User: An aspartate sits in a short loop between helices at this site on a bacterial MarR family DNA-binding transcriptional regulator. How does my minibinder meet it and its surroundings?

Target: MANKRAIPDIQINDAMLALDRQLCFAIYSAAHAFNRTYKPLLEPHGLTYPQYLVLLSLWQDDAKTVKALGEALHLDSGTLSPLLKRLEASGYIARTRDRADERQVLITLTGKGKEMKAAAGGILMEIGKASGCTVEELGALGAGLQALADNLRAGHSHSQDPDPADQPEGAPGK

Starting binder: GEEEFLEALKKDVLEAFEGMKPTPDVLLARKEAREKLKEVKNLEEFKELLEEFMNKFEGDRNTWASAMDIKGAIYGYLKNQ

Here is the predicted structure of the unmutated complex.
């Protein structure tokens, strides 16, 4: 016997289904607009958007393994390897051996990579100008979307994907 | 030249698939990519194949990131001709 005890909690009307009220479409539209806005700002530096995300991660905390970068960016090592090679060829990063474990390769900023951070302020200002938002407001939007994405991933991972491969040793604030 | 650049791009696509979680869909796509990439003769055909993979794996962040970076590399290569 099917679910005869369904509880009617929410009445859905046509306005709630309107395309301009759909959060997923708003996110989709905003992502495309951001990519289009970033492209001309990154091109003078020879950077793609995923490469720029790598630099943002390294400016926050330099000298990361490919695995650590992948965790920060939600990308697999195979995906990162080719783009890191191109980013290294452009002179922004270098591979160095980890002194604590010579089998590990650390991705570090070069001088050019560190100096690029100065341009990142101008890029952020141009994004803010185009968006009509302050840097702080863009950061708050990003944090909110990150939390949403984490919740959505946790729901998907809970249903079928075990997660043995990416383990933090310890996070501050535990 | 362009032939060496194209072969490097093909290698990058296959490497990205090698690093993805090996679900049945990914394993099938990797095999299919090996077959189709052999027939790619120029950058325009490569870009078309890349779009095909993006559509097949819609929503996959690895495919998206690889495609964006590879498209940027193609643009940079053509700009410097």
């Amino acid at each position: 016997m099917a679910n005869k005890r369904a509880i009617p909690d929410i009445q859905i009307n046509d306005a709630m289904l309107a395309l301009d009220r759909q959060l997923c479409f708003a996110i989709y539209s905003a992502a495309h607009a951001f990519n289009r806005t970033y492209k001309p700002l990154l091109e003078p530096h020879g950077l793609t958007y995923p490469q720029y995300l790598v630099l943002l991660s390294l400016w926050q905390d330099d000298a990361k393994t490919v695995k650590a970068l992948g965790e920060a960016l939600h990308l697999d090592s195979g995906t990162l390897s080719p783009l890191l090679k191109r980013l290294e060829a452009s002179g922004y990063i270098a591979r160095t051996r980890d002194r604590a474990d010579e089998r590990q390769v650390l991705i570090t900023l070069t001088g050019k990579g560190k100096e690029m951070k100065a341009a990142a302020g101008g890029i952020l200002m141009e994004i803010g100008k185009a968006s009509g938002c302050t840097v702080e407001e863009l950061g708050a939007l990003g944090a909110g979307l990150q939390a949403l994405a984490d919740n959505l991933r946790a729901g998907h991972s809970h249903s079928q994907d075990p997660d043995p491969a990416d383990q933090p040793e310890g996070a501050p604030g535990k | 030249g362009e032939e060496e650049f194209l072969e490097a791009l093909k290698k990058d696509v296959l490497e990205a698939f090698e690093g993805m979680k090996p679900t049945p869909d990914v394993l099938l796509a990797r095999k299919e990519a090996r077959e189709k990439l052999k027939e790619v003769k120029n950058l325009e055909e490569f870009k078309e194949l890349l779009e095909e993979f993006m559509n097949k794996f819609e929503g996959d962040r690895n495919t998206w990131a690889s495609a964006m970076d590879i498209k940027g590399a193609i643009y940079g290569y053509l700009k410097n001709q």

Reply: All structures and binding effects here are computed, not measured. That aspartate, target D76, hydrogen-bonds with binder N62 on helix 4, the helix supplying most of the interface. Further along it, W64 and M68 lie against target Y49, and D69 hydrogen-bonds to target T48 and Q51. From helix 1, D12 forms a salt bridge with target R86.

User: What do the binder mutations A73→E and G76→I do on helix 4?

Reply: They are predicted to stabilize the complex, and become part of the running best. A73 only grazes target R86, whereas E73 pairs with its positive charge and hydrogen-bonds to target Q51. I76 adds a hydrophobic side chain against target E43, G46 and L47, where glycine has no lasting contact. The binder also shifts, and neither mutation can take sole credit.

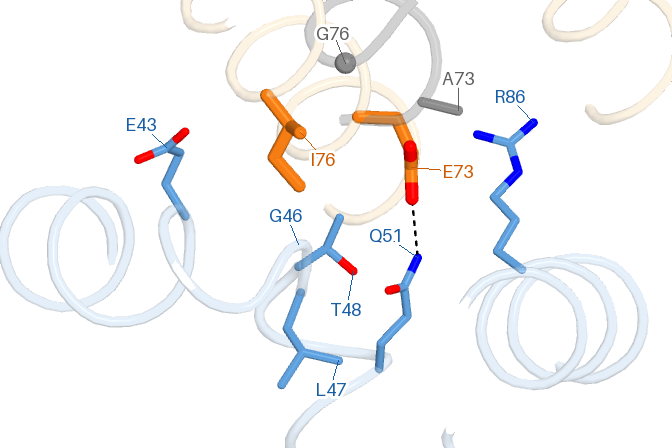
A73→E and G76→I, with old side chains in gray, new ones in orange, and target E43, G46, L47, T48, Q51 and R86 in blue. Each close-up shows one of several predicted models, with close polar atoms joined by dashes; only those that persist from model to model count as bonds in the text.

User: And R61→G with N62→D, earlier in that helix?

Reply: This variant is less likely to bind, by the model, so it is dropped. Glycine gives up arginine's packing against target H74 and L75. D62 loses the hydrogen bond to the side chain of target D76 and puts a negative charge beside it, which probably repels.

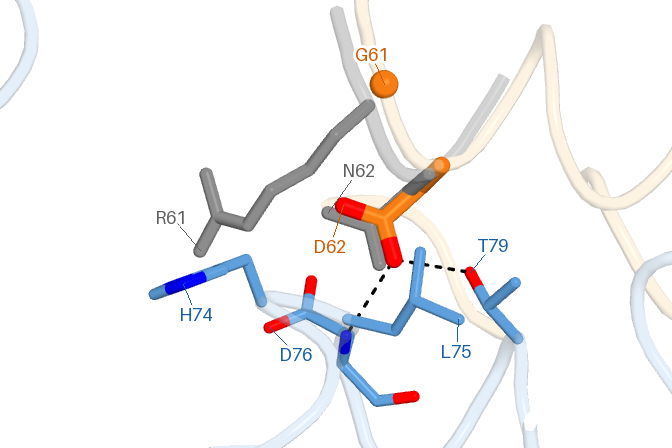
R61→G and N62→D beside target H74, L75, D76 and T79.

User: What about S66→T and G72→S, also on helix 4?

Reply: The pair is predicted to destabilize the complex greatly. T66, like serine, only brushes target T79. S72 presses closer to target T48, while I76 loses target E43. Crowding is possible, but these contacts hardly explain so large a loss.

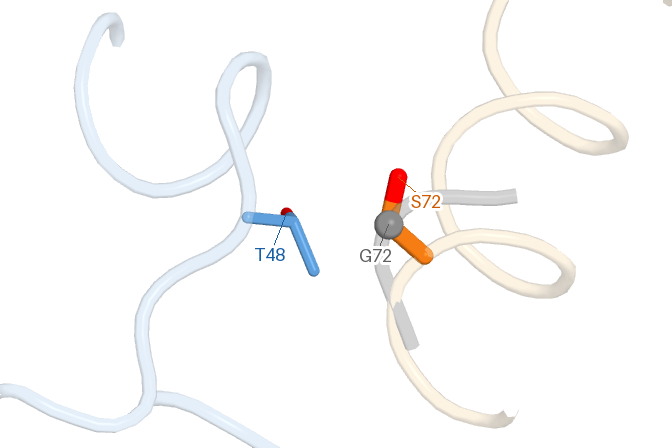
G72→S next to target T48.

User: How do A8→E on helix 1 and R34→K on helix 2 fare?

Reply: Predicted stability is about the same, and neither is kept. Alanine's faint contact with target R86 disappears, and E8 finds no steady partner. Position 34 has none with either side chain.

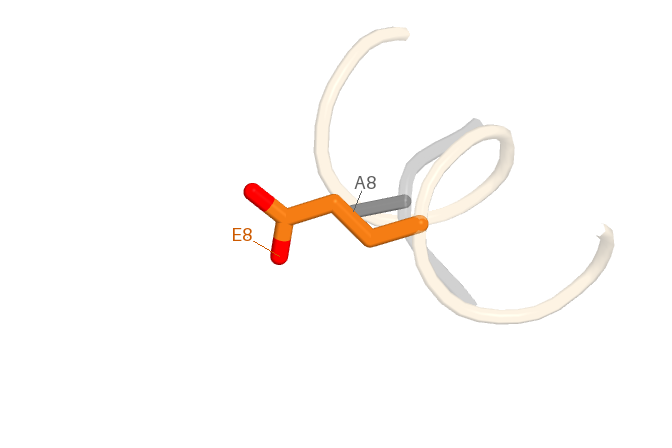
A8→E, with no target residue close enough to draw.

User: Suppose the step is A65→I on helix 4.

Reply: The model finds binding about as likely, so alanine stays. Isoleucine keeps the contact with target L75 and adds P50 and T79, while binder W64 loses target Y49. There seems to be room for hydrophobic bulk, without a net benefit.

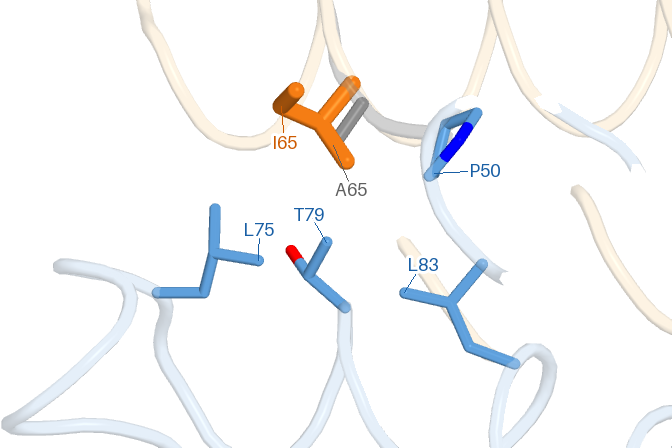
A65→I among target P50, L75, T79 and L83.

User: What happens with R61→K and N62→T?

Reply: Binding becomes far less likely, by the model. Lysine retains target H74 but loses L75. Threonine still hydrogen-bonds to the side chain of target D76, but lacks asparagine's bonds to that residue's backbone and to target T79. A short hydroxyl side chain probably cannot replace the amide's network, though lysine may contribute to the loss.

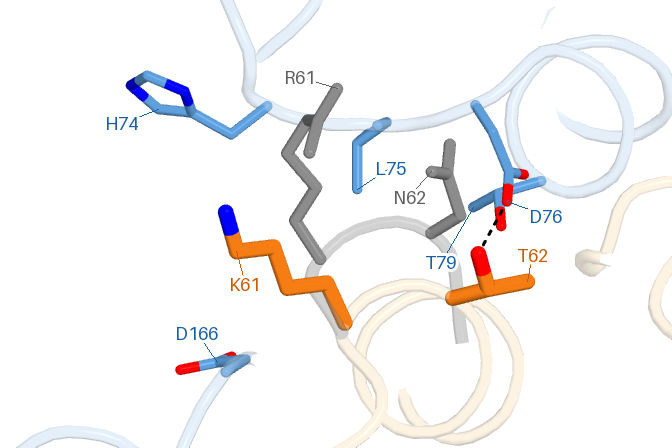
R61→K and N62→T with target H74, L75, D76 and T79.

User: And R61→L together with F53→Y on helix 3?

Reply: No real change in stability is predicted, and the running best stands. Position 53 makes no lasting target contact either way. Leucine only skims target H74 and L75, suggesting that arginine's closer packing there is dispensable.

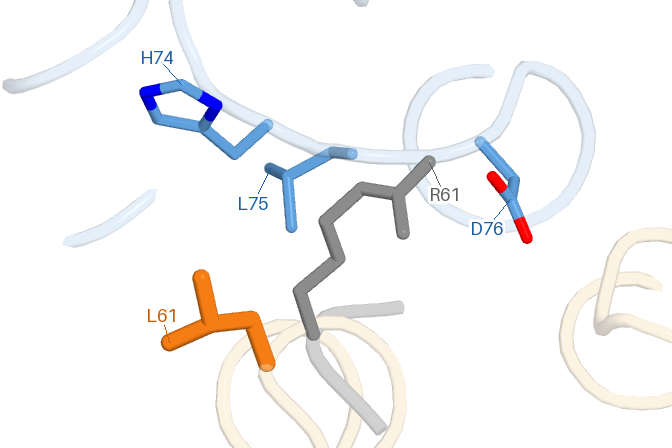
R61→L near target H74, L75 and D76.

User: What does Y75→E do, toward the end of helix 4?

Reply: It is predicted to stabilize the complex and is carried forward. Tyrosine rests against target K39 and E43, while glutamate stays against that lysine and forms a salt bridge with it. Charge pairing is the likely reason, although distant contacts change too: A16 meets target P82, and E73 loses its bridge to target R86.

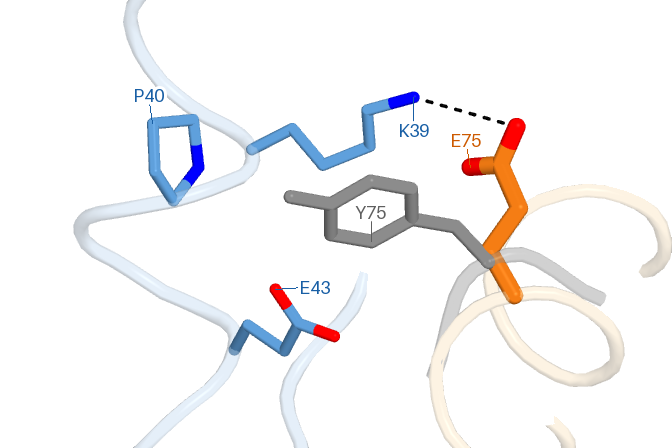
Y75→E beside target K39, P40 and E43.

User: How about F5→L and D12→N on helix 1?

Reply: A large destabilization is predicted. N12 still touches target P82 but, being neutral, loses aspartate's salt bridges to target K85 and R86. That probably matters, though L5 also gives up a slight contact with target R86 and could alter the binder's own packing.

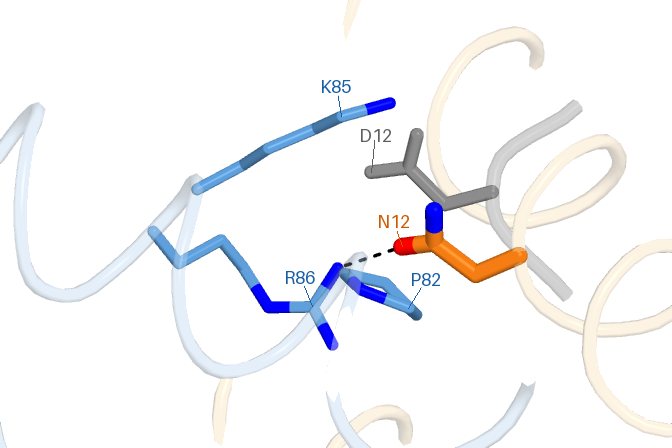
D12→N with target P82, K85 and R86.

User: What follows from R61→S and G72→L?

Reply: The model rates this design less likely to bind. Serine largely withdraws from target H74 and L75. Leucine lies against target K39 and T48, where glycine makes almost no contact, and M68 loses target Y49. Bulk at 72 may disturb how the helix sits, consistent with the serine variant, but neither step isolates it.

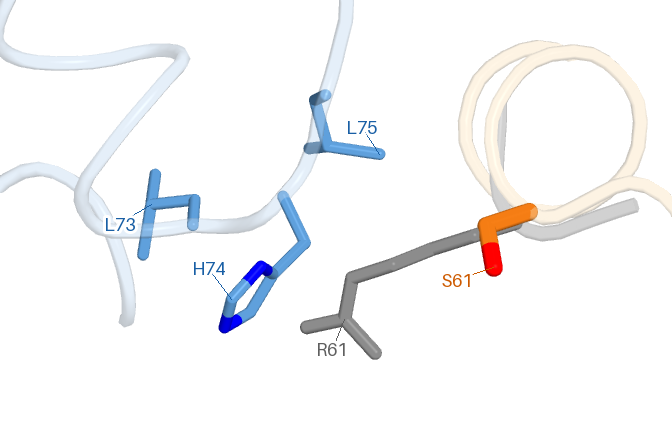
R61→S near target L73, H74 and L75.

User: Take E58→D, in the loop before helix 4, with I70→Y on that helix.

Reply: Together they are predicted to destabilize the complex severely. The shorter aspartate loses glutamate's contact with target Y28, while tyrosine reaches target R86 from a previously uninvolved position. The binder shifts and N62 loses a hydrogen bond to target D76, perhaps because the ring needs room.

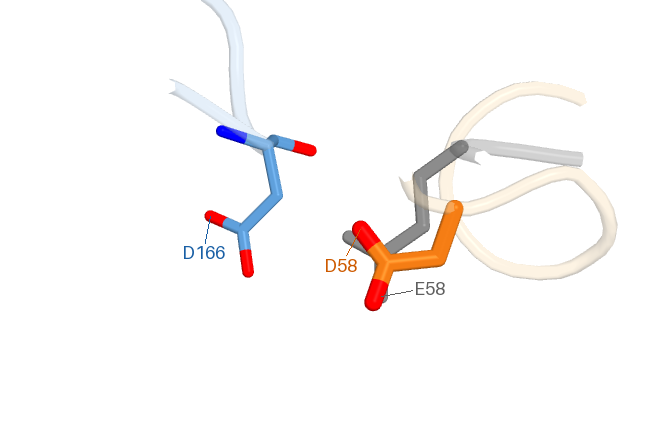
E58→D with target D166, the old binder laid onto the new pose.

User: What of A16→L on helix 1 and I76→M on helix 4?

Reply: By the model, this variant is much less likely to bind. Position 16 trades target P82 for T79, and the backbone of binder K21 loses its hydrogen bond to target D76. Methionine keeps target G46 and L47 and adds E43. Leucine's bulk may be responsible, but methionine's flexibility could also carry a cost.

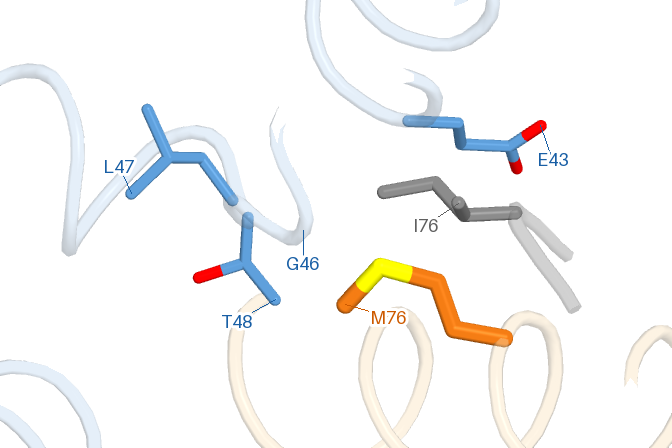
I76→M against target E43, G46, L47 and T48.

User: And A8→G with G19→A, both on helix 1?

Reply: These are predicted to destabilize the complex strongly. G8 loses a marginal contact with target R86, and A19 brushes target G78 but no longer D76. Binder N62 also loses a hydrogen bond to that aspartate. Glycine may loosen the helix, or the methyl at 19 may hinder a close approach.

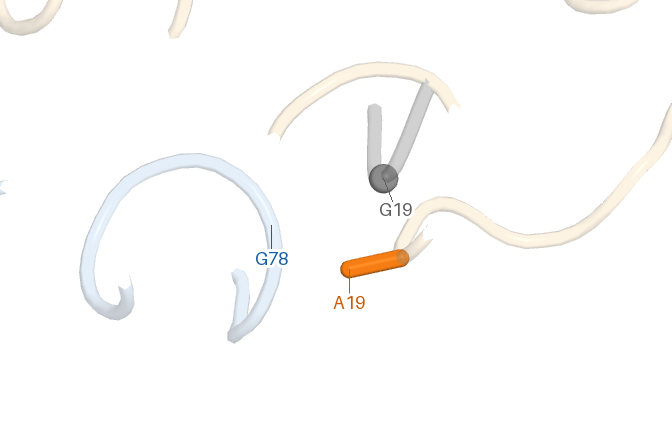
G19→A next to target G78.

User: How does A8→E fare with W64→Y on helix 4?

Reply: This design is more likely to bind, by the model, and becomes the running best. Where alanine scarcely reaches target R86, glutamate forms salt bridges with target K85 and R86. Tyrosine, like tryptophan, lightly touches target N35, and also grazes H32. Binder G19 gains a backbone hydrogen bond with target G78. Since the earlier step with A8→E shows no gain, its benefit may depend on Y64 or E75, or the gain may come from Y64 itself.

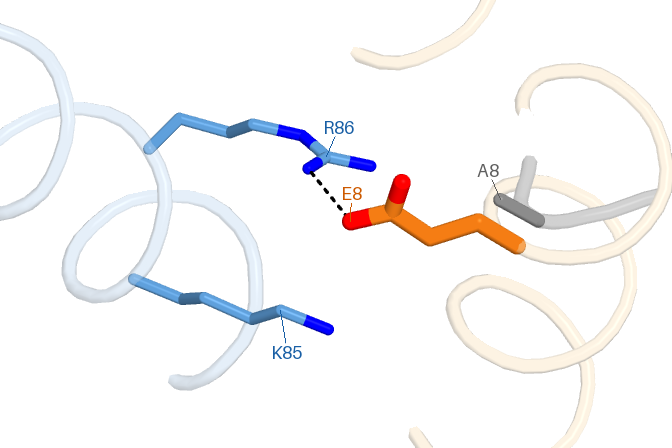
A8→E with target K85 and R86.

User: What about A16→R and S66→Q?

Reply: The prediction is a much less stable complex. Arginine leaves target P82 for G78 and T79, while glutamine only skims target T79 and P82. G19 loses its hydrogen bond to target G78, and K21 and N62 lose bonds to target D76. As with leucine, a large residue at 16 may pry this region apart.

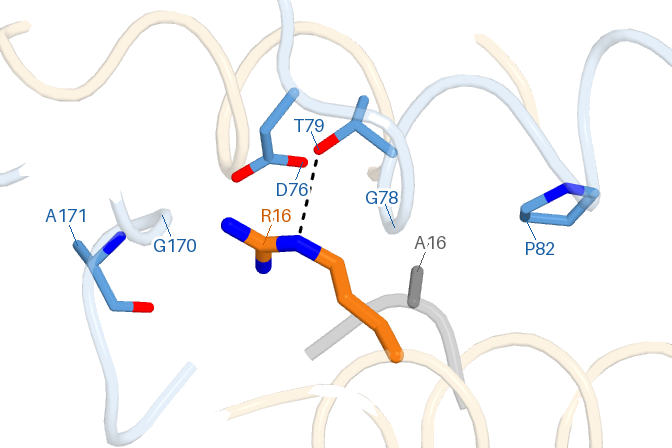
A16→R near target D76, G78, T79 and P82.

User: And N62→D alone?

Reply: It is predicted to destabilize the complex, so asparagine stays. Aspartate keeps the packing and the hydrogen bonds to target T79 and the D76 backbone. However, it cannot donate a hydrogen bond to the target's carboxylate and brings a like charge beside it, the probable cause. This mutation could also account for the loss seen alongside R61→G.

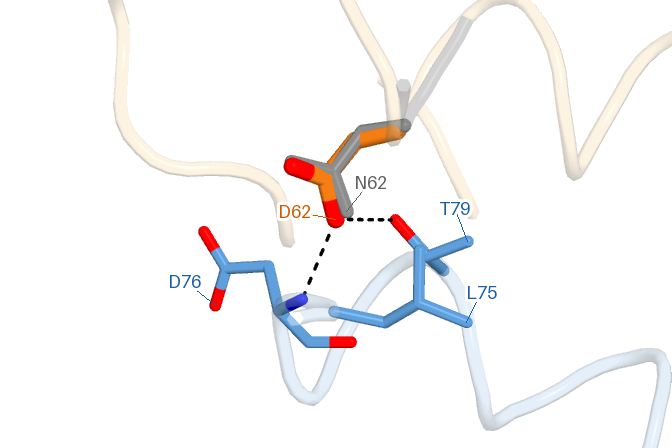
N62→D beside target L75, D76 and T79.

User: Which design is best overall, and what does this target want?

Reply: The best carries A8→E, W64→Y, A73→E, Y75→E and G76→I. By the model, it is far more likely to bind than the start, and its interface is predicted with confidence.

Final binder: GEEEFLEELKKDVLEAFEGMKPTPDVLLARKEAREKLKEVKNLEEFKELLEEFMNKFEGDRNTYASAMDIKGEIEIYLKNQ

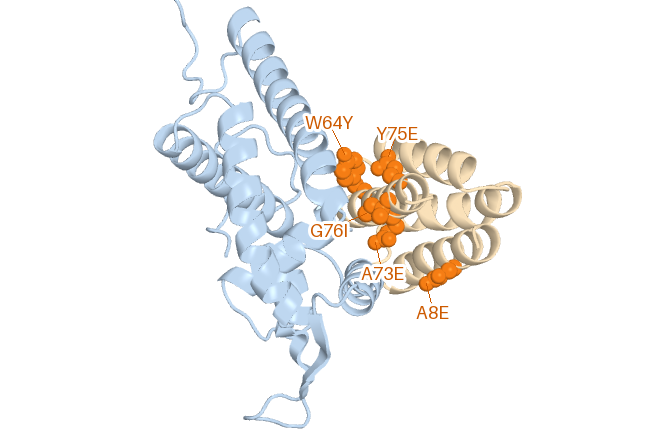
The whole final complex, with the target in pale blue, the binder in pale orange and side chains that differ from the start as orange spheres.

The predictions favor acidic side chains facing the target's basic ones: E8 and D12 toward target K85 and R86, and E75 toward target K39. Beside target D76, they favor the neutral amide of N62. Along helix 4, D69 and E73 hydrogen-bond to target Q51, M68 covers target Y49 and P50, and I76 supplies hydrophobic packing against target G46 and L47. Position 61 tolerates leucine, and 65 tolerates isoleucine.

They argue against a negative charge at 62. On the less certain evidence of paired mutations, they also favor keeping the charge at 12, keeping A16, G19, S66 and G72 small, and avoiding threonine at 62 or a large ring at 70.